Engineer: This site mixes lysines and acidic residues with leucine and isoleucine, so a binder must cover greasy side chains while satisfying nearby charges. The target is a helix-turn-helix transcriptional regulator from Bacillales, possibly one domain of it, and the binder is a nanobody.

Target: MKNLNFINARKKKQLTQAELAKLLKFVSKATISNWETGYSKPRLEMALTVSEILDEDVAFLFGYNVQESCTKNLFLYTK

Starting nanobody: QVQLVETGGGLVQAGGSLRLSCAASGNVLRINLGGWYRQAPGKQRELVAAITRSGRTAYADSVQGRFTISRDNAKNAVYLQMNSLTPEDTAVYFCNANIRLRGSRGSSDAYWGQGTQVTVSS

Here is the predicted structure of the unmutated complex.
Amino acid sequence: MKNLNFINARKKKQLTQAELAKLLKFVSKATISNWETGYSKPRLEMALTVSEILDEDVAFLFGYNVQESCTKNLFLYTK
Amino acid sequence: QVQLVETGGGLVQAGGSLRLSCAASGNVLRINLGGWYRQAPGKQRELVAAITRSGRTAYADSVQGRFTISRDNAKNAVYLQMNSLTPEDTAVYFCNANIRLRGSRGSSDAYWGQGTQVTVSS
Repeated sequence: MKNLNFINARKKKQLTQAELAKLLKFVSKATISNWETGYSKPRLEMALTVSEILDEDVAFLFGYNVQESCTKNLFLYTK
Repeated sequence: QVQLVETGGGLVQAGGSLRLSCAASGNVLRINLGGWYRQAPGKQRELVAAITRSGRTAYADSVQGRFTISRDNAKNAVYLQMNSLTPEDTAVYFCNANIRLRGSRGSSDAYWGQGTQVTVSS
């Protein structure tokens, strides 16, 4: 199933798939395409980076819940 | 109300350098994604460089290594240092910024500058 929230967010920022991949570094255009078609989704750390670039909640883009527990665990883990 | 003001364009000889500046004024909380686009006569507008709020950068292949995008968050400004210019770099350069407004509840929206002419003579 296509991820319309992600597709529309990318297009709102006027980024091609290739341009977004360049901003993420070490991510191919093909990987972005797979995220958009729903064949895969980014792992949480990459999803948070995409969320920052596109200025949309990671839950809205990819369905992750990063409120209390996920944010606290990520914060503690990455310190 | 937000206004993007571009400065630094002009005429320069091939091999020269220019520095473009884009300052956002008005009800600006912050710039999220900033970037520079260019459009040569008869061509489509293309992304030249982009910079994220965290400082990640991306460049068009044709300018990689010659151009550097940077930002100053305190001044709500985005800059493009252009070195080793060639006549192929001649274009109108546009600042584009995704801006979060003070008091806004939504995501940022895109704003465009008016464009500044860069002309590189041989």

How should I read the comparisons?

Analyst: All structures and binding outcomes here are computed, not measured. Each candidate is compared with the template, the best design so far. Numbering is sequential along each chain, without an antibody scheme.

Engineer: What does A110Q do? This CDR3 alanine only grazes the target's Gln14.

Analyst: Predicted binding is essentially unchanged, so the template stays. The glutamine packs against the target's Lys12 and Lys13, but the binder's Ser108 loses hydrogen bonds, perhaps cancelling the gain.

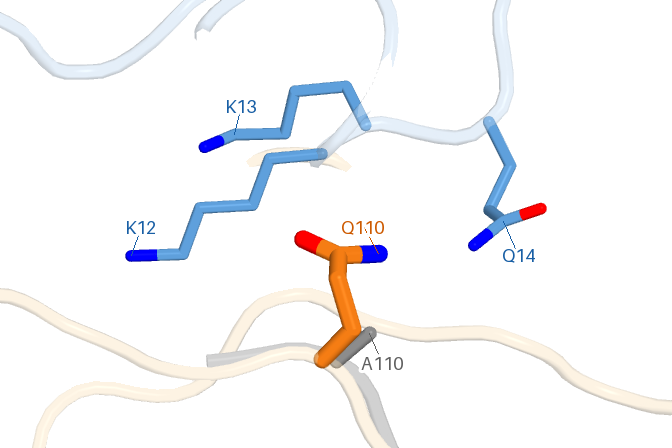
A110Q near the target's Lys12, Lys13 and Gln14, with the old side chain gray, the new one orange and target residues blue. These views use one predicted model apiece and draw its polar contacts as dashes; the text follows the consensus of the predictions, so the two can differ.

Engineer: And T57H with N98D? Thr57 in CDR2 brushes the target's Lys22, Leu23 and Lys25, while Asn98 in CDR3 rests against its Lys13.

Analyst: The pair ranks about level and is dropped. His57 stays peripheral. Asp98 forms a salt bridge with Lys13 but sits near the target's Asp55, so repulsion may offset attraction.

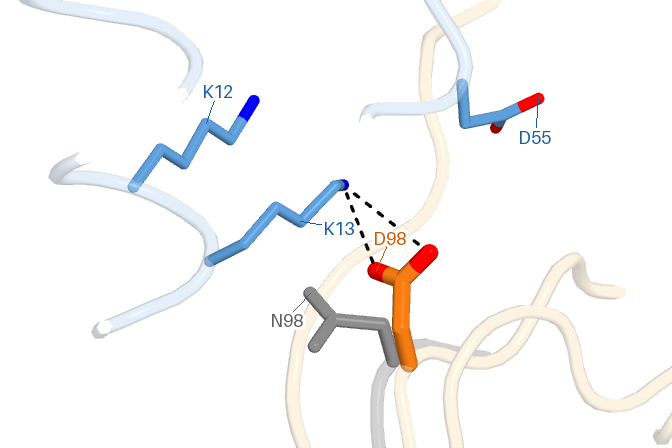
N98D with the target's Lys12, Lys13 and Asp55.

Engineer: What about N98E alone, at that same Lys13 contact?

Analyst: It ranks worse, and Asn98 stays. No reliable binding arrangement emerges, so repulsion from the target's Asp55 is only a guess.

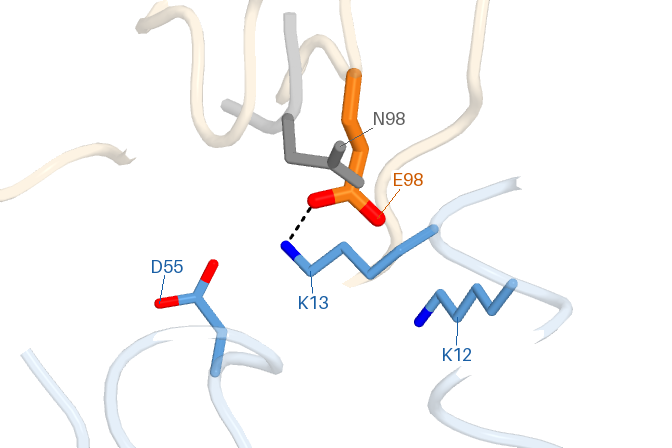
N98E with the target's Lys12, Lys13 and Asp55.

Engineer: How do T52L and I99L fare together? Thr52 in CDR2 lies against the target's Ile53, and Ile99 in CDR3 has no lasting target contact.

Analyst: This candidate is predicted to bind more tightly and becomes the template. Leu52 packs against both Glu52 and Ile53 of the target, while Leu99 stays out of contact. Better nonpolar coverage is plausible, but neither replacement can be credited separately.

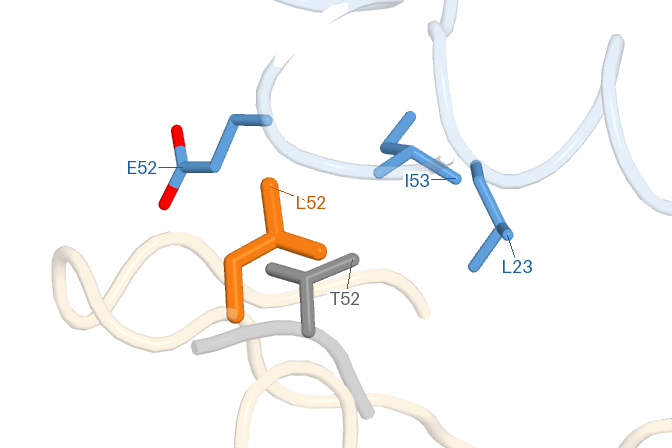
T52L with the target's Leu23, Glu52 and Ile53.

Engineer: What happens with S108R? This CDR3 serine hydrogen-bonds to the target's Lys13 and Asp55 through its backbone, and to Asp55 through its hydroxyl.

Analyst: The modelled interaction gets far weaker, and serine is kept. The complex has no dependable arrangement to inspect, though arginine may be too large here.

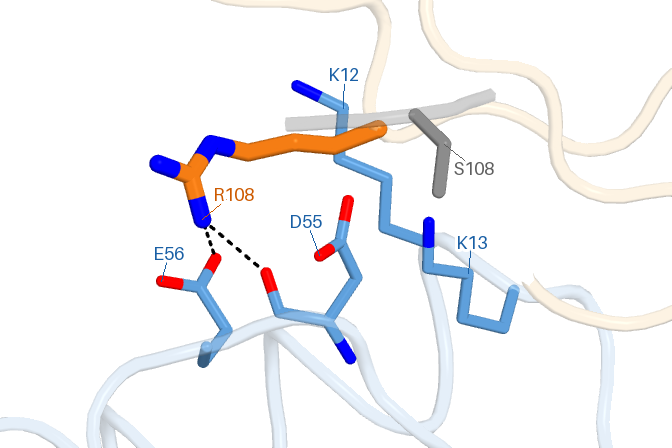
S108R with the target's Lys12, Lys13, Asp55 and Glu56.

Engineer: And A58V, where the CDR2 alanine touches the target's Leu23?

Analyst: Predicted binding is improved, and valine joins the template. It still meets Leu23, perhaps covering it more fully. Elsewhere the binder's Arg45 gains a salt bridge with the target's Glu19, while its Asp61 loses one with Lys22, so the benefit may not be purely local.

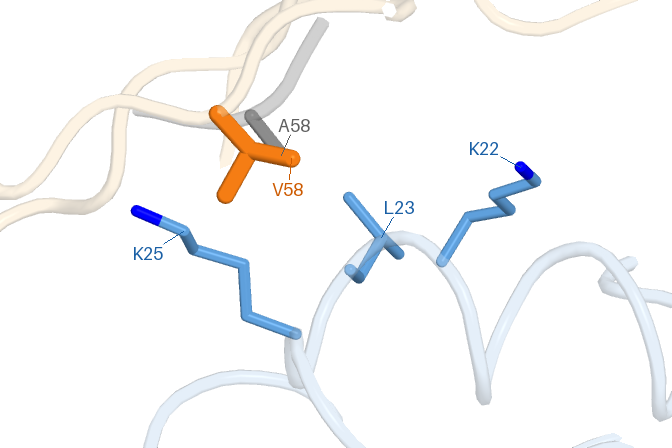
A58V with the target's Lys22, Leu23 and Lys25.

Engineer: Does I31M matter? Ile31 in CDR1 makes no persistent contact with the target.

Analyst: It ranks better and is carried forward. Methionine makes no persistent contact either, so the contacts leave this gain unexplained.

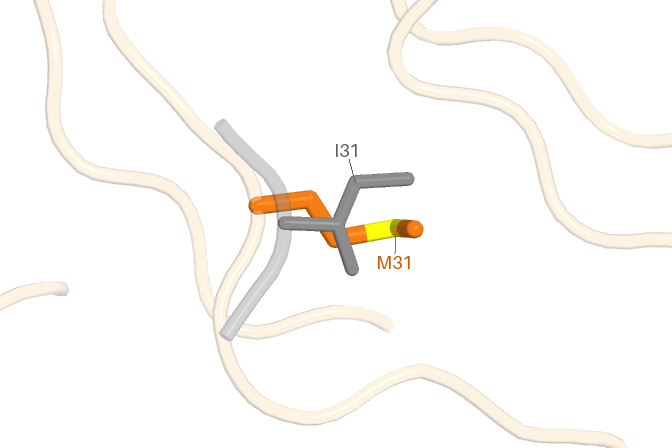
I31M, with no target residue near enough to draw.

Engineer: What about N98Q? Asn98 now touches the target's Lys13 and hydrogen-bonds to its Ile53 backbone.

Analyst: The modelled interaction gets stronger, so Gln98 enters the template. It keeps both contacts. The longer amide may reach them more comfortably, without the charge that glutamate carries.

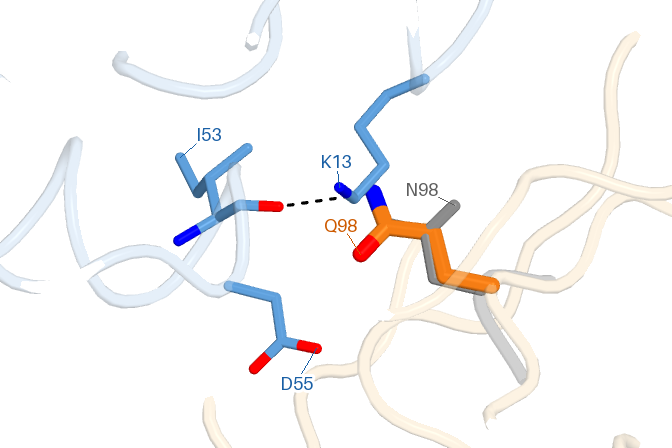
N98Q with the target's Lys13, Ile53 and Asp55.

Engineer: And Q98H, replacing that glutamine between the target's Lys13 and Ile53?

Analyst: With histidine the binder is predicted to bind more tightly, making this the template. His98 still packs against Lys13, while the binder's Asn32 in CDR1 takes over hydrogen bonding to the Ile53 backbone. A polar ring may suit the lysine while leaving Asn32 room.

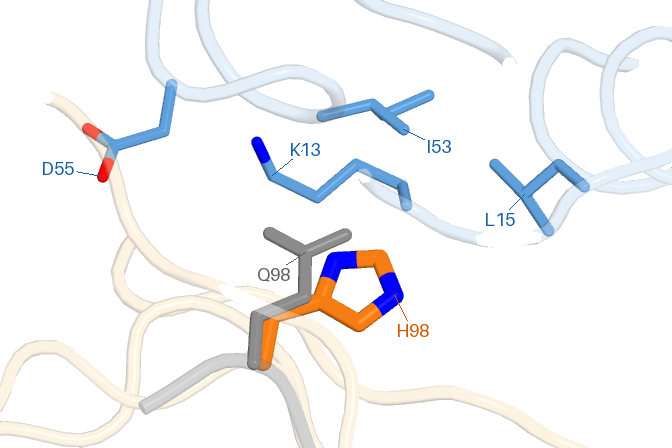
Q98H with the target's Lys13, Leu15, Ile53 and Asp55.

Engineer: How does S108Y fare, given the serine's hydrogen bonds to the target's Lys13 and Asp55?

Analyst: It ranks far worse and is discarded. The backbone bonds survive, but the side chain only leans on Asp55. The binder's Asn32 loses its bond to the target's Ile53, and its Arg100 loses a salt bridge with Asp55, suggesting that the ring crowds its neighbors.

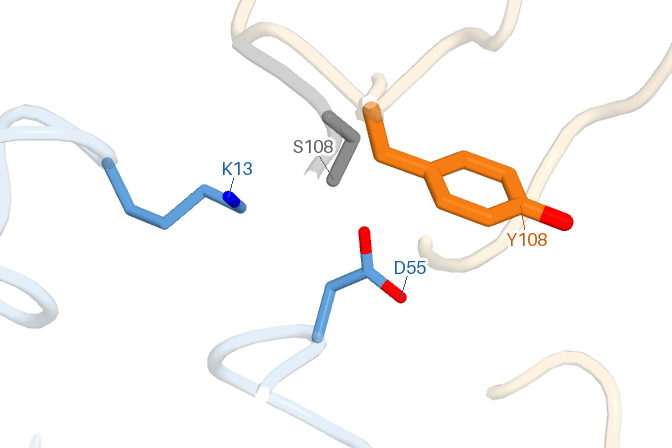
S108Y with the target's Lys13 and Asp55.

Engineer: What about S54N? This CDR2 serine hydrogen-bonds to the target's Glu52 through both backbone and side chain.

Analyst: Predicted binding is reduced, so serine remains. Asparagine keeps a side-chain bond, but the backbone bond goes, as does the binder's Leu52 contact with that glutamate. The shorter serine probably lets the loop sit closer.

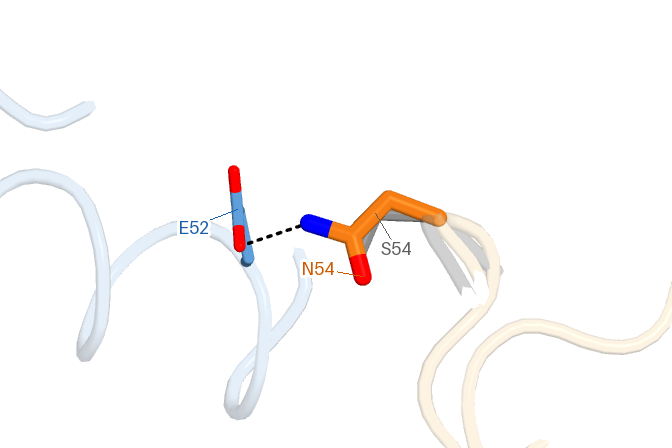
S54N with the target's Glu52.

Engineer: And L52V, where the leucine covers the target's Glu52 and Ile53?

Analyst: This candidate is predicted to bind much more weakly, and leucine stays. Valine touches the target's Leu23 and Ile53 but misses Glu52, and the binder shifts position. A short, branched side chain seems to lack the reach. Since Leu99 is present in both designs, this supports a role for Leu52 itself.

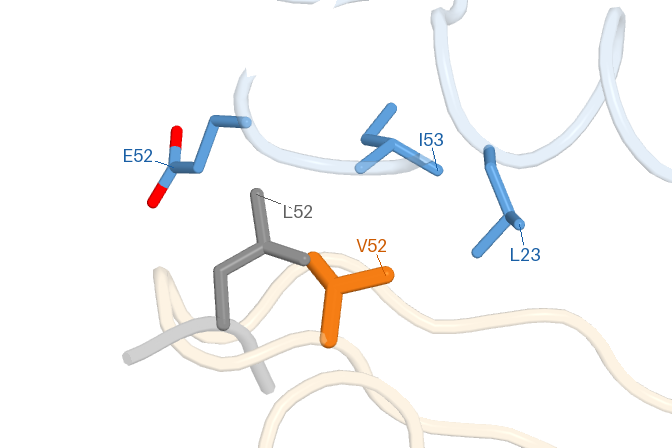
L52V with the target's Leu23, Glu52 and Ile53.

Engineer: What does S108K do to the serine's contacts with the target's Lys13 and Asp55?

Analyst: The candidate ranks worse and is set aside. Lysine keeps the backbone bond to Lys13 and gains a salt bridge with the target's Glu56, but stops hydrogen-bonding to Asp55. The binder's Asn32 also lets go of the target's Glu52 and Ile53 backbone. The new charge pair apparently cannot repay those losses.

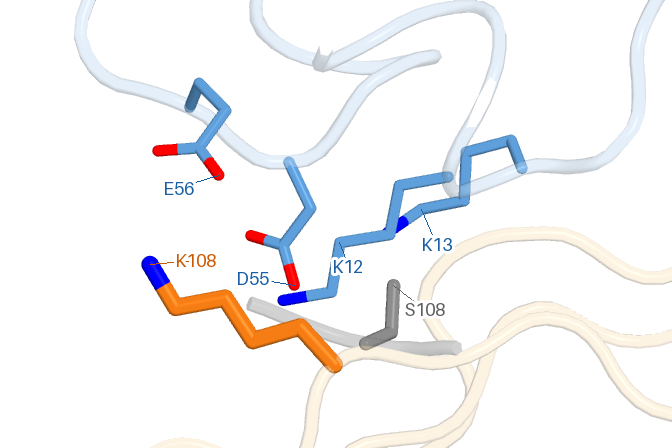
S108K with the target's Lys12, Lys13, Asp55 and Glu56.

Engineer: And H98I, where the histidine lies against the target's Lys13?

Analyst: The modelled interaction gets weaker, so histidine is retained. Isoleucine also meets Lys13, but the binder's Ser107 loses bonds to the target's Lys12 and Lys13. A branched, nonpolar residue may unsettle CDR3 in these polar surroundings.

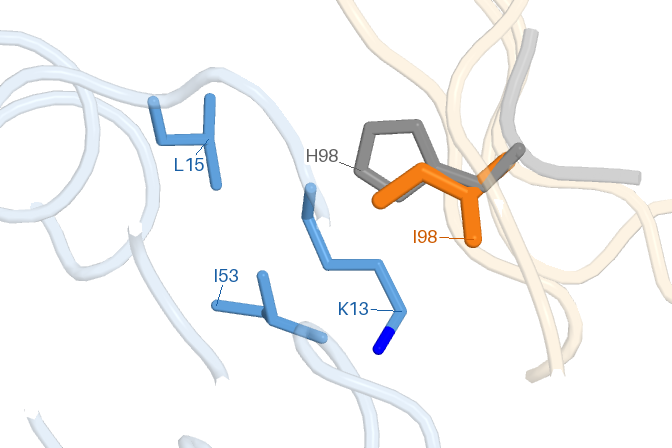
H98I with the target's Lys13, Leu15 and Ile53.

Engineer: What about G106L? This CDR3 glycine hardly reaches the target's Lys12.

Analyst: Predicted binding is reduced, leaving the template as it is. Leucine finds no stable partner, and the neighboring Ser107 stops packing against the target's Glu56. The loop may need glycine's flexibility.

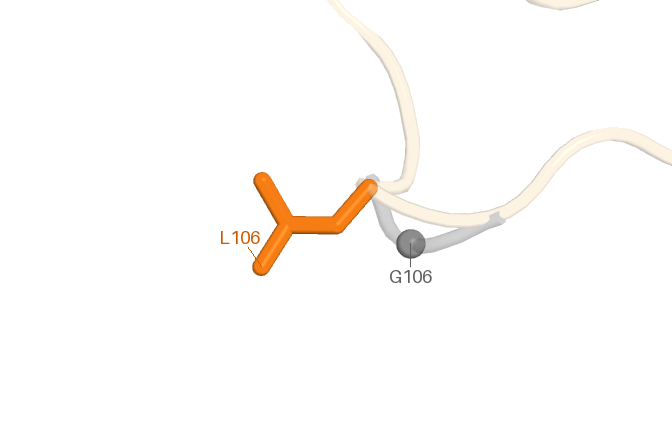
G106L, with no target residue near enough to draw.

Engineer: How does S108R fare on the current template, where serine still bonds to the target's Lys13 and Asp55?

Analyst: It ranks worse and is not adopted. Arginine keeps the backbone bond to Lys13 and bonds to the Asp55 backbone, without forming a salt bridge. The binder's Ser107 loses its bonds to the target's Lys12, and its Asn32 releases Ile53, again suggesting crowding.

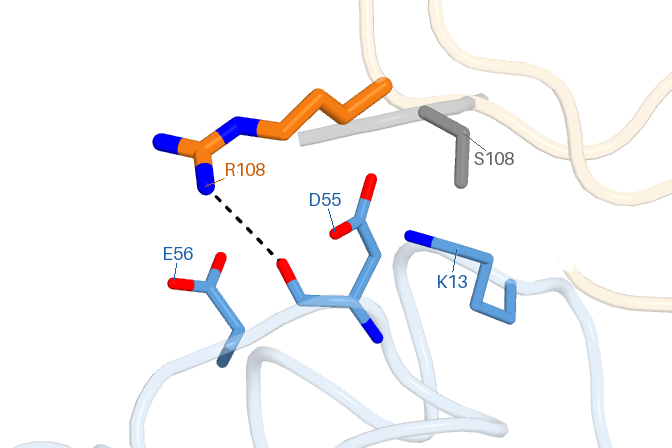
S108R with the target's Lys13, Asp55 and Glu56.

Engineer: And S108M, at the same Lys13 and Asp55 contacts?

Analyst: Predicted binding is greatly reduced, and serine stays. Methionine preserves the backbone bonds but cannot replace the hydroxyl's bond to Asp55, and the binder's Asn32 again loses the target's Ile53. Charged or not, larger side chains seem to disturb this network.

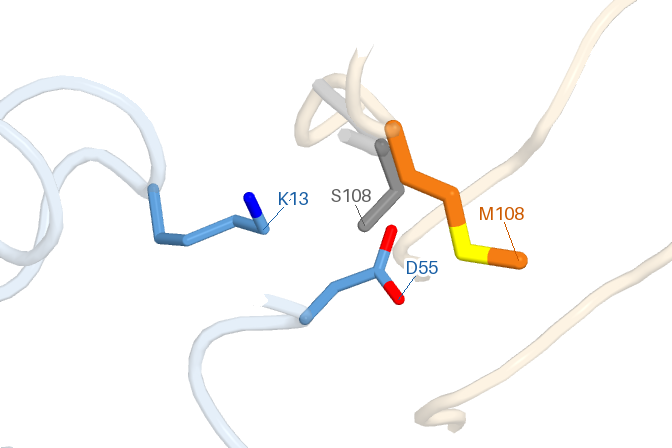
S108M with the target's Lys13 and Asp55.

Engineer: What about L52F with R100P? Leu52 packs against the target's Glu52 and Ile53, and Arg100 in CDR3 forms a salt bridge with its Asp55.

Analyst: The pair ranks far worse, and neither is kept. Phenylalanine meets the same partners, proline loses the salt bridge, and the binder's Asn32 and Ser54 lose bonds to the target's Glu52. Ring bulk, lost charge or a constrained loop could each contribute.

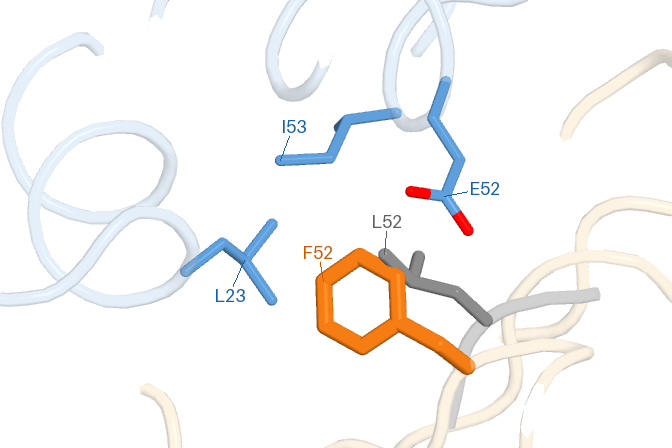
L52F with the target's Leu23, Glu52 and Ile53.

Engineer: Which design comes out best overall?

Analyst: The template carrying I31M, T52L, A58V, N98H and I99L. It ranks far better than the starting nanobody, with a confidently predicted interface.

Final nanobody: QVQLVETGGGLVQAGGSLRLSCAASGNVLRMNLGGWYRQAPGKQRELVAAILRSGRTVYADSVQGRFTISRDNAKNAVYLQMNSLTPEDTAVYFCNAHLRLRGSRGSSDAYWGQGTQVTVSS

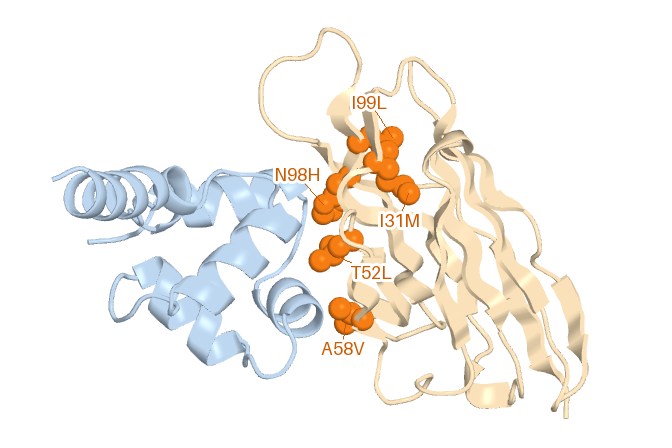
The final complex, with the target pale blue, the binder pale orange and side chains that differ from the start as orange spheres.

Engineer: So what does this target want from a binder?

Analyst: The predictions favor medium-sized nonpolar side chains in CDR2: Leu52 over the target's Glu52 and Ile53, and Val58 against its Leu23 and Lys25. Against the target's Lys13, they favor a polar, largely uncharged residue at binder position 98, with histidine ranking best.

They also favor keeping small hydrogen-bonding residues: Ser54 at the target's Glu52, and Ser108 at its Lys13 and Asp55. Around these, the binder's Asn32 bonds to the target's backbone and Ser107 to its Lys12, Lys13 and Glu56. Binder residues Arg45, Arg100 and Asp109 pair with the target's Glu19, Asp55 and Lys12 respectively, though no candidate isolates those contacts.

The predictions disfavor bulk at binder position 108, asparagine at 54, valine at 52, glutamate or isoleucine at 98, and leucine in place of Gly106. Here they favor preserving the hydrogen-bond network over adding a salt bridge that disrupts it.